# Nanobody replacements against an ArsR family regulator

The target was a bacterial ArsR family transcriptional regulator.

Target sequence: MLAATDRFETDLATLAEQAKALSHPARLRILQVLAERDECICGEIVDDLPLAQATVSRHLKKLKEAGLVQGTIDGPRVCYCLDRDALARLRGACDAFFGGLDLPAQPPSGECC

Starting nanobody, numbered sequentially along the chain: QVQLVESGGGLVQPGGSLRLSCAASGRDADLDDFELVAWFRQAPGQGLEAVATIAQFLDKIYYADSVKGRFTISRDNSKNTLYLQMNSLRAEDTAVYYCAAIYFDGSGYQYWGQGTLVTVSS

Here is the predicted structure of the unmutated complex.
Amino acid sequence: MLAATDRFETDLATLAEQAKALSHPARLRILQVLAERDECICGEIVDDLPLAQATVSRHLKKLKEAGLVQGTIDGPRVCYCLDRDALARLRGACDAFFGGLDLPAQPPSGECC
Amino acid sequence: QVQLVESGGGLVQPGGSLRLSCAASGRDADLDDFELVAWFRQAPGQGLEAVATIAQFLDKIYYADSVKGRFTISRDNSKNTLYLQMNSLRAEDTAVYYCAAIYFDGSGYQYWGQGTLVTVSS
């Protein structure tokens, strides 16, 4: 069945999977480190993080599986960068999701009634 | 502590085949957690050459031009083992072969085996 309901469930499932990939401070930090460069990084990510290499490796794998980073093989090395288009789409999906929740505008500071 | 142990080297005639194995063991030694696993070789009087590499998180494989079509890198996660199938061997393939791995490529491969000698000669 290809009804609009199926599209909504797919959109929510995709959003949930990507939100799950963001639900760890190490993975958020990795995305920040990658964002500091205009090109893919072949190394250096581990040097900038106060984490064991095995830990960084597992987090990169999760980010890759969620489609938020991309990489290329370069001989015996690999290079990673943000998937900036995927991240922009995630930002838009988050904006649409929260926009549909009928949330109040940011409250004015100290003013009521 | 990651340990890599190679086996399967030996003497083989030109045109023959050999399969190298690299068993990973120790704390945090699950091969699935390494971003890169690779075979390198060093022929007498030569520098170290990358022969074949798996970029595991990308599902991509690199082969040196000198071995393309003849060598195949693979892994068996249930045995935590990396393999190199070497077919159509030539005298210039004679070298000590090393298994190598790294969780994430920062400054080069961090874990190395002791090496296994492959000799291709009549």
């Amino acid at each position: 069945m290809l009804a609009a309901t199926d599209r909504f469930e797919t959109d929510l499932a995709t959003l949930a999977e990507q939100a799950k990939a963001l639900s760890h401070p190490a993975r958020l930090r990795i995305l920040q480190v990658l964002a500091e460069r205009d090109e893919c990084i072949c190394g250096e990510i581990v040097d900038d993080l106060p984490l064991a290499q095995a830990t960084v490796s597992r987090h990169l794998k999760k980010l890759k599986e969620a489609g938020l980073v991309q990489g290329t093989i370069d001989g015996p090395r690999v290079c990673y960068c943000l998937d900036r288009d995927a991240l922009a789409r995630l930002r838009g999906a988050c904006d649409a999701f929260f926009g549909g929740l009928d949330l109040p505008a940011q409250p004015p500071s100290g003013e009521c009634c | 502590q990651v340990q890599l142990v190679e086996s399967g080297g030996g003497l083989v005639q030109p045109g023959g085949s050999l399969r190298l194995s690299c068993a990973a063991s120790g704390r945090d030694a699950d091969l699935d957690d390494f971003e890169l696993v690779a075979w390198f070789r060093q022929a007498p009087g030569q520098g170290l050459e990358a022969v074949a590499t798996i970029a595991q998180f990308l599902d991509k494989i690199y082969y040196a031009d000198s071995v393309k079509g003849r060598f195949t890198i693979s892994r068996d996660n249930s045995k935590n083992t990396l393999y190199l199938q070497m077919n159509s061997l030539r005298a210039e393939d004679t070298a000590v072969y090393y298994c190598a791995a790294i969780y994430f490529d920062g400054s080069g491969y961090q874990y190395w085996g002791q090496g296994t000698l492959v000799t291709v000669s009549s």

All structures and outcomes here were predicted rather than measured, and real binding may differ.

## 1. D33→R/F57→R/F104→R

The first candidate, D33→R/F57→R/F104→R, was predicted to hurt binding. Binder D33 had formed a salt bridge with target R58, F57 had rested against target S57 and K61, and F104 against target I45, V46 and L60. The candidate could not be placed reliably. Charge repulsion and lost hydrophobic packing were both plausible causes, and the starting sequence remained the working design.

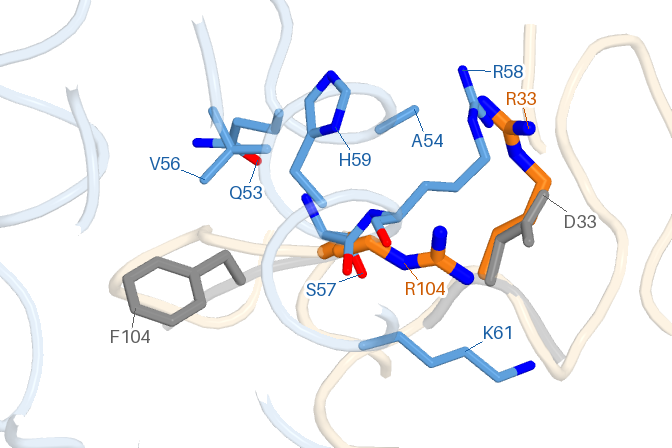
F104→R and D33→R overlaid on the earlier pose near target V56, S57 and R58, with old side chains gray, new ones orange and target residues blue. Here and below, any dashes link polar atoms that lie close in one sampled model; the description keeps to bonds found in a majority of the models.

## 2. F34→L/A55→G/L58→Y

According to the prediction, F34→L/A55→G/L58→Y made the binder worse at holding the target. Binder F34 had only grazed target S57, whereas A55 had met target I73 and L58 had lain against target K64, G71, T72 and V78. No dependable pose emerged to explain the loss, and the candidate was dropped.

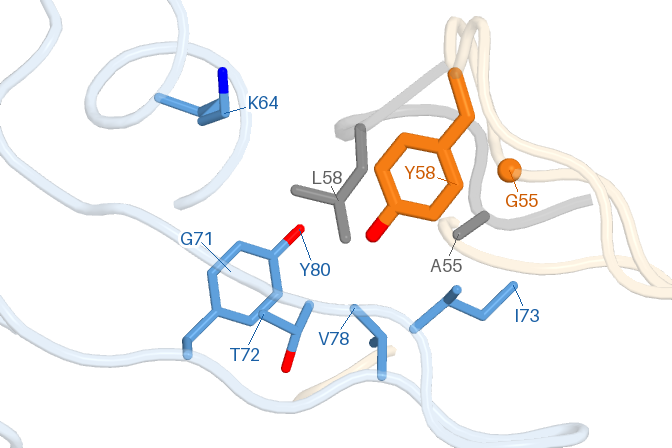
L58→Y and A55→G overlaid on the earlier pose near target K64, I73 and V78.

## 3. I102→R/D105→R/Q110→F

For predicted binding, the CDR3 replacements I102→R/D105→R/Q110→F were beneficial. Binder I102 had lacked a steady partner, but R102 hydrogen-bonded to the backbone of target P76. Position 105 exchanged a salt bridge with target R77 for packing and a backbone hydrogen bond with target Q53. Position 110 gave up its hydrogen bond to Q53 and packed against P76, a pairing that suits an aromatic ring.

Binder L36 and T53 also engaged the target's G75–P76 loop, suggesting that a better grip there outweighed losses elsewhere. All three replacements entered the working design.

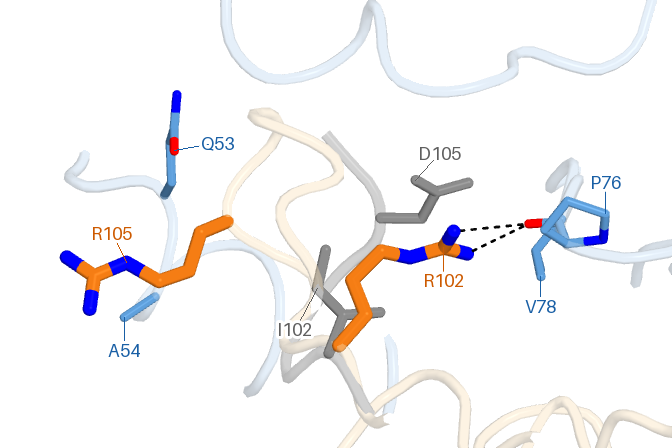
D105→R and I102→R near target Q53 and P76, with the old binder overlaid on the new pose.

## 4. R105→D

With the reversion R105→D, the binder was expected to bind less strongly. Aspartate still touched and hydrogen-bonded to target Q53, but binder L36 and T53 lost their hold on target P76 and G75. Arginine thus appeared to support the seating of the wider interface, and it was kept.

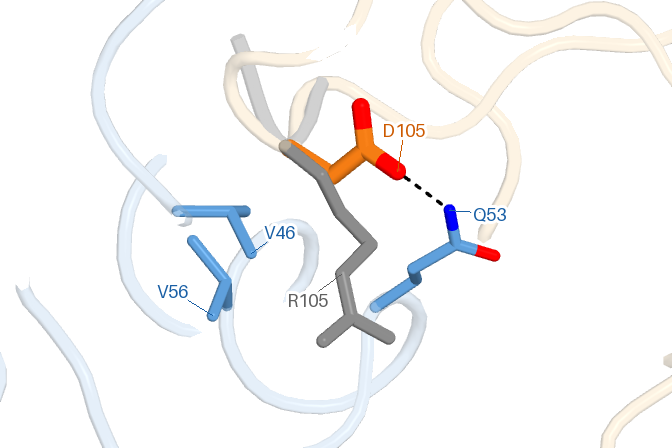
R105→D near target V46, Q53 and V56, with the old binder overlaid on the new pose.

## 5. L58→I/K60→S/R105→D

Next came L58→I/K60→S/R105→D, which hurt predicted binding severely. Binder L58 had packed against target K64, Q70 to T72 and Y80, while K60 had hydrogen-bonded to the backbone of target G71. The candidate had no trustworthy placement and was discarded. Since R105→D alone had cost less, the CDR2 replacements probably added to the damage.

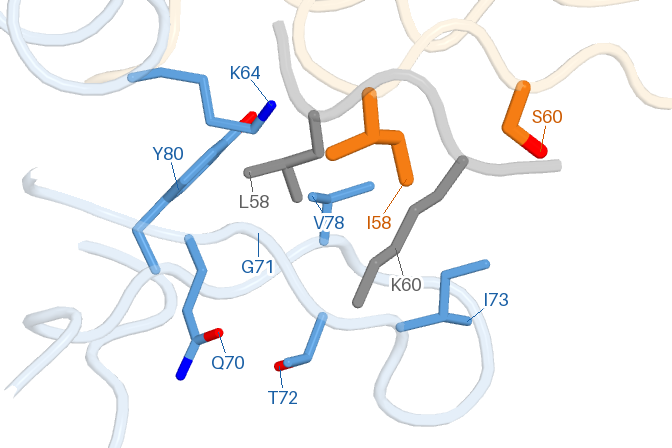
L58→I and K60→S near target Q70, G71, I73 and Y80.

## 6. D59→Y/G106→V/F110→Y

In the prediction, D59→Y/G106→V/F110→Y left the binder worse at holding the target. Binder D59 and G106 had only brushed target K64 and Q53, respectively, and F110 had leaned on target P76. Added bulk may have crowded these edges, but the new arrangement was too uncertain to tell. The working design stood.

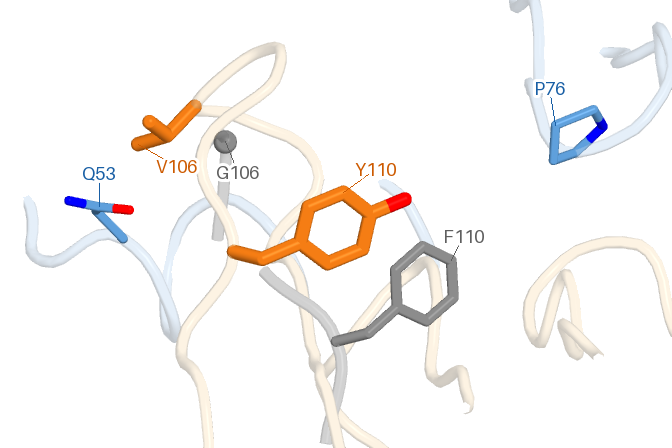
G106→V and F110→Y beside target Q53 and P76.

## 7. L36→D/L58→W/Y62→N

For modelled binding, L36→D/L58→W/Y62→N was highly detrimental. Binder L36 had touched target P76, L58 had adjoined the target strand around G71, and Y62 had covered target I73, D74 and G75. No convincing complex formed. A charge beside proline, an oversized tryptophan or the missing tyrosine ring could each have contributed, and none was retained.

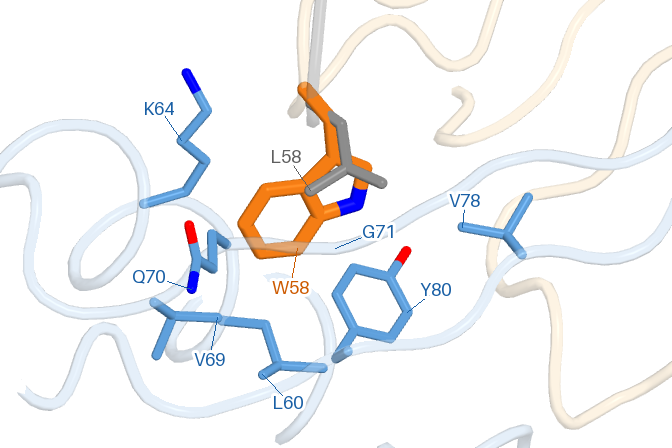
L58→W overlaid on the earlier pose near target K64, Q70, G71 and Y80.

## 8. F57→Q

Edited by F57→Q, the binder was predicted to bind much more strongly. In CDR2, phenylalanine had rested on S57 and K61 of the target helix. Glutamine kept those partners and also reached target L60. A flexible, polar side chain probably suited the serine and lysine better than a rigid ring, although the modest change in contacts did not fully explain so large a gain. Q57 joined the working design.

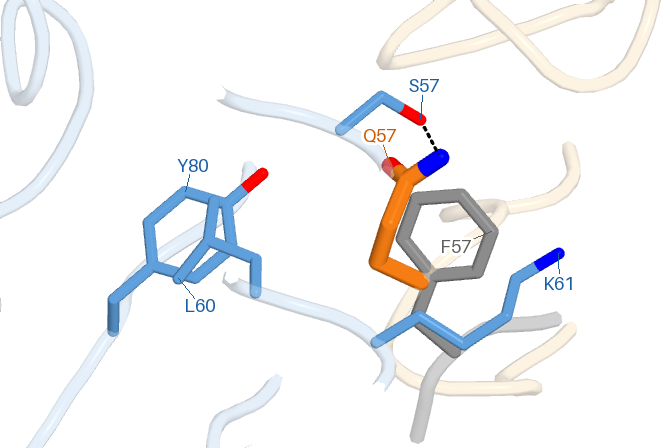
F57→Q beside target S57, L60 and K61.

## 9. D30→P

The CDR1 replacement D30→P left predicted binding about the same. Neither residue made a lasting contact with the target, which probably explained why losing a charge and restricting the backbone mattered little. The working design kept D30.

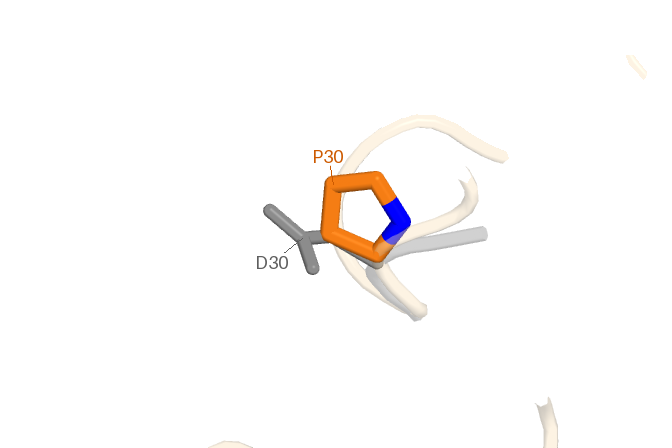
D30→P, with no target residue close enough to be drawn.

## 10. A29→S/Y103→G/Y109→S

According to the prediction, A29→S/Y103→G/Y109→S made the binder better at holding the target. Binder positions 29 and 109 had no steady partners before or after, and G103 only skimmed target Q53, where tyrosine had packed. Binder D32 gained a salt bridge to target K61 and F34 met Q53, while F104 and R105 lost backbone hydrogen bonds to Q53 and F104 left target Y80.

A less bulky CDR3 may have let CDR1 settle against the helix, but no single replacement could be credited. All three were carried forward.

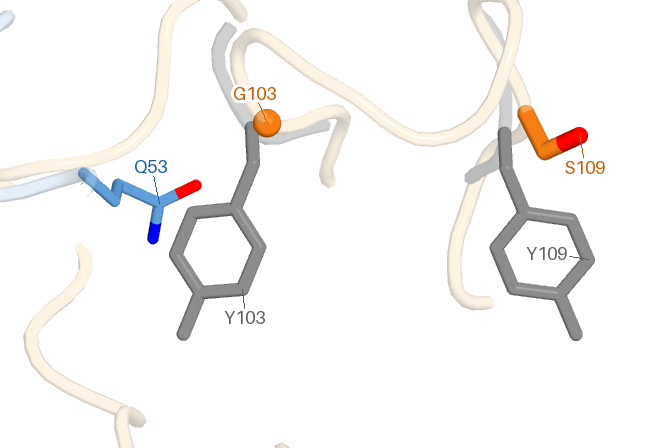
Y103→G and Y109→S with target Q53.

## 11. E35→I/A55→Y/K60→L

For computed binding, E35→I/A55→Y/K60→L was strongly detrimental. Binder E35 and K60 had hydrogen-bonded to target Y80 and the G71 backbone, respectively, which aliphatic side chains cannot do. Binder A55 had fitted against target I73 and V78, where tyrosine may have lacked room. The candidate found no reliable pose and was set aside.

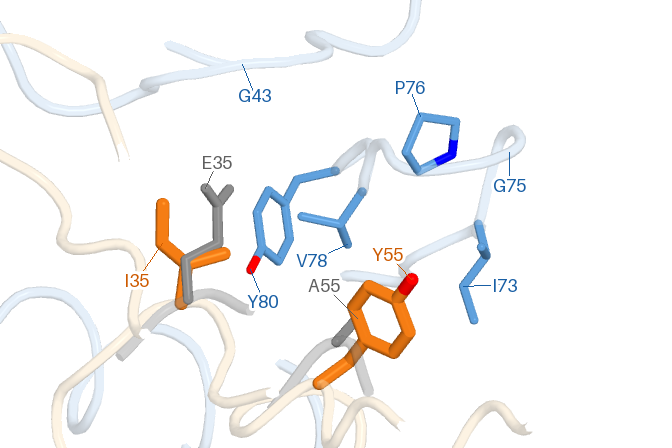
A55→Y and E35→I near target I73, V78 and Y80.

## 12. E35→I

With E35→I alone, the binder was expected to bind less strongly. Isoleucine packed against target V78 and Y80 but lost the hydrogen bond to Y80. New packing by binder D33, L36 and F40 did not compensate, suggesting that the polar bond was worth more than extra packing. E35 stayed.

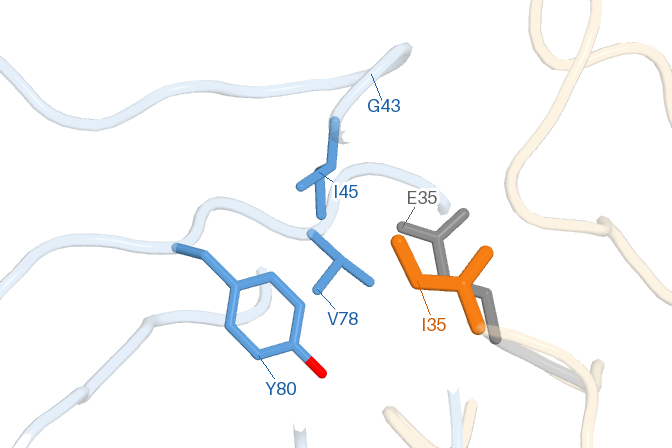
E35→I beside target I45, V78 and Y80.

## 13. D32→H/T53→N/A55→F

The candidate D32→H/T53→N/A55→F was predicted to hurt binding greatly. Binder D32 had paired with target K61, T53 had hydrogen-bonded to the backbone of target G75, and A55 had sat against target I73 and V78. The new pose was unresolved, and the candidate was rejected. A large ring at 55 again accompanied a large loss, though its share could not be separated.

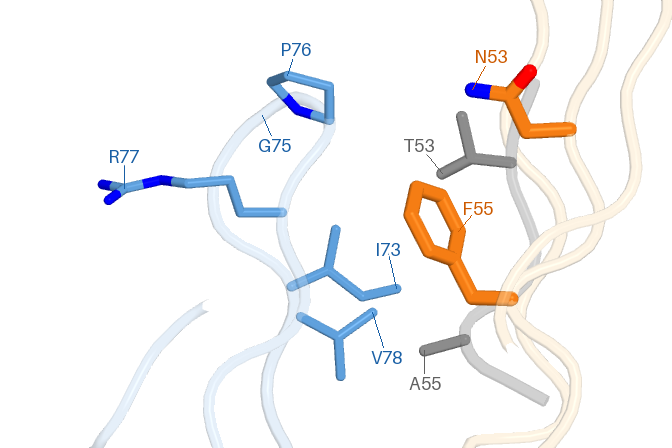
A55→F and T53→N near target I73, G75 and V78.

## 14. Y62→Q

As modelled, Y62→Q made the binder worse at holding the target. Tyrosine had spanned target I73, D74 and G75, whereas glutamine reached only I73. Binder L36 and T53 also traded target P76 and G75 for V78 and I73. The broad ring seemed to keep the binder seated on this loop, and Y62 was retained.

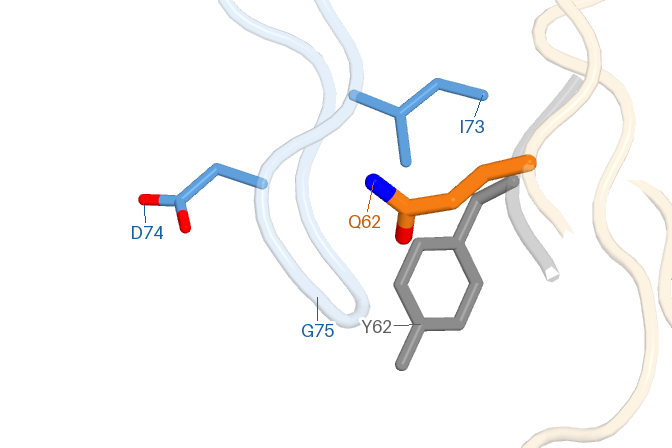
Y62→Q beside target I73, D74 and G75.

## 15. D33→S/E35→W/T53→F

For predicted binding, D33→S/E35→W/T53→F was very detrimental. Binder D33 had touched target A54, while E35 and T53 had hydrogen-bonded to target Y80 and G75. Large aromatics plausibly disrupted those bonds, but no credible placement was available to confirm it. The working design was unchanged.

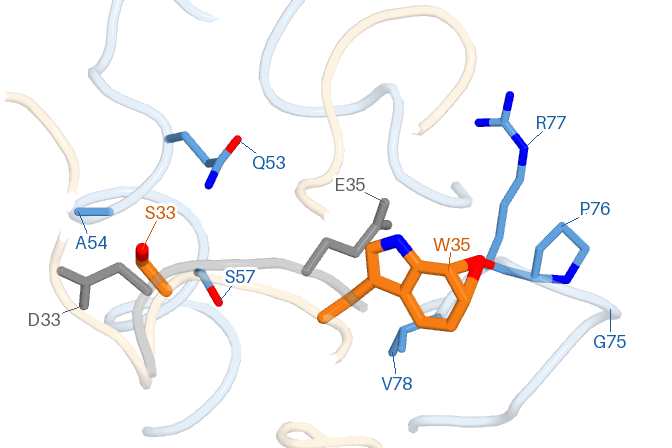
E35→W and D33→S near target A54, S57, P76 and V78.

## 16. F110→Q

With the reversion F110→Q, the binder was expected to bind about as strongly. Glutamine lost the ring's contact with target P76, while binder A50 picked up target G75 and F104 met target Q53. F110 remained in the working design, although it appeared dispensable in this background.

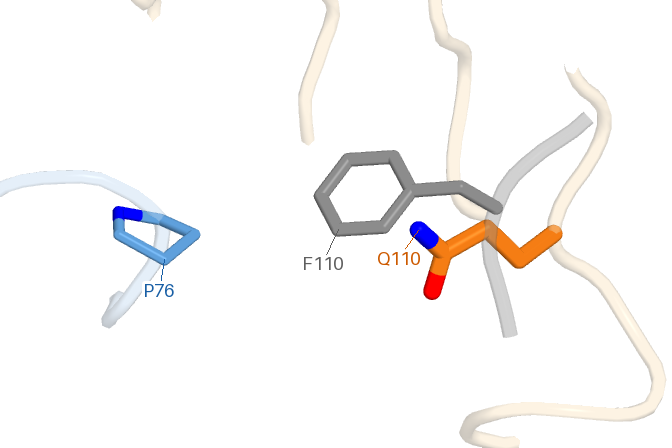
F110→Q beside target P76.

## 17. F104→N

The CDR3 replacement F104→N hurt predicted binding sharply. Phenylalanine had covered V56, S57 and L60 on the target helix, and the smaller, polar asparagine no longer reached L60. A backbone hydrogen bond to target S57 also passed from binder D32 to D33. Poorer coverage of the hydrophobic patch was the likely cause, and F104 was kept.

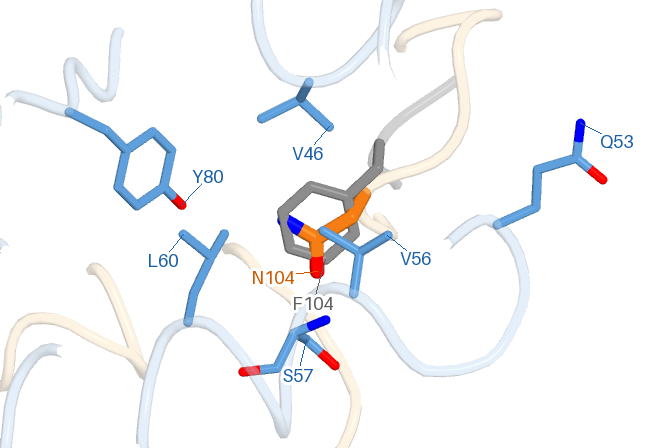
F104→N beside target V56, S57 and L60.

## The resulting design and what the target favored

The best design was candidate 10, predicted to bind far better than the start. It carried A29→S/F57→Q/I102→R/Y103→G/D105→R/Y109→S/Q110→F.

Final sequence: QVQLVESGGGLVQPGGSLRLSCAASGRDSDLDDFELVAWFRQAPGQGLEAVATIAQQLDKIYYADSVKGRFTISRDNSKNTLYLQMNSLRAEDTAVYYCAARGFRGSGSFYWGQGTLVTVSS

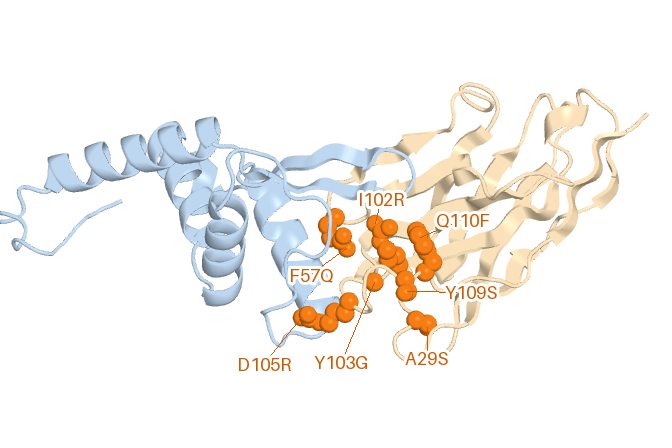
The final complex, with the target pale blue, the binder pale orange and side chains that differ from the start as orange spheres.

Along the target helix, the predictions favored a hydrophobic ring at binder 104 over target V56 and L60, and glutamine at binder 57, which hydrogen-bonded to target S57 in the final complex. They preferred arginine to aspartate at 105, where it ultimately bonded to the backbone of target V46, L49 and L51. On the target's strands and their connecting loop, they favored a hydrogen-bonding glutamate at binder 35 for target Y80 and a broad tyrosine at binder 62 across target I73 to G75. Single replacements supported each of these choices.

Other preferences rested only on contacts and combined replacements: an acid at binder 32 facing target K61, a small side chain at 55, leucine at 58, and hydrogen bonds from binder T53, K60 and R102 to the target backbone. Binder positions 30 and 110 tolerated the single replacements tried.

The predictions argued against exchanging the polar bond at 35 for hydrophobic packing, replacing the rings at 62 or 104 with amides and, less certainly, putting large aromatics at binder 53, 55 or 58.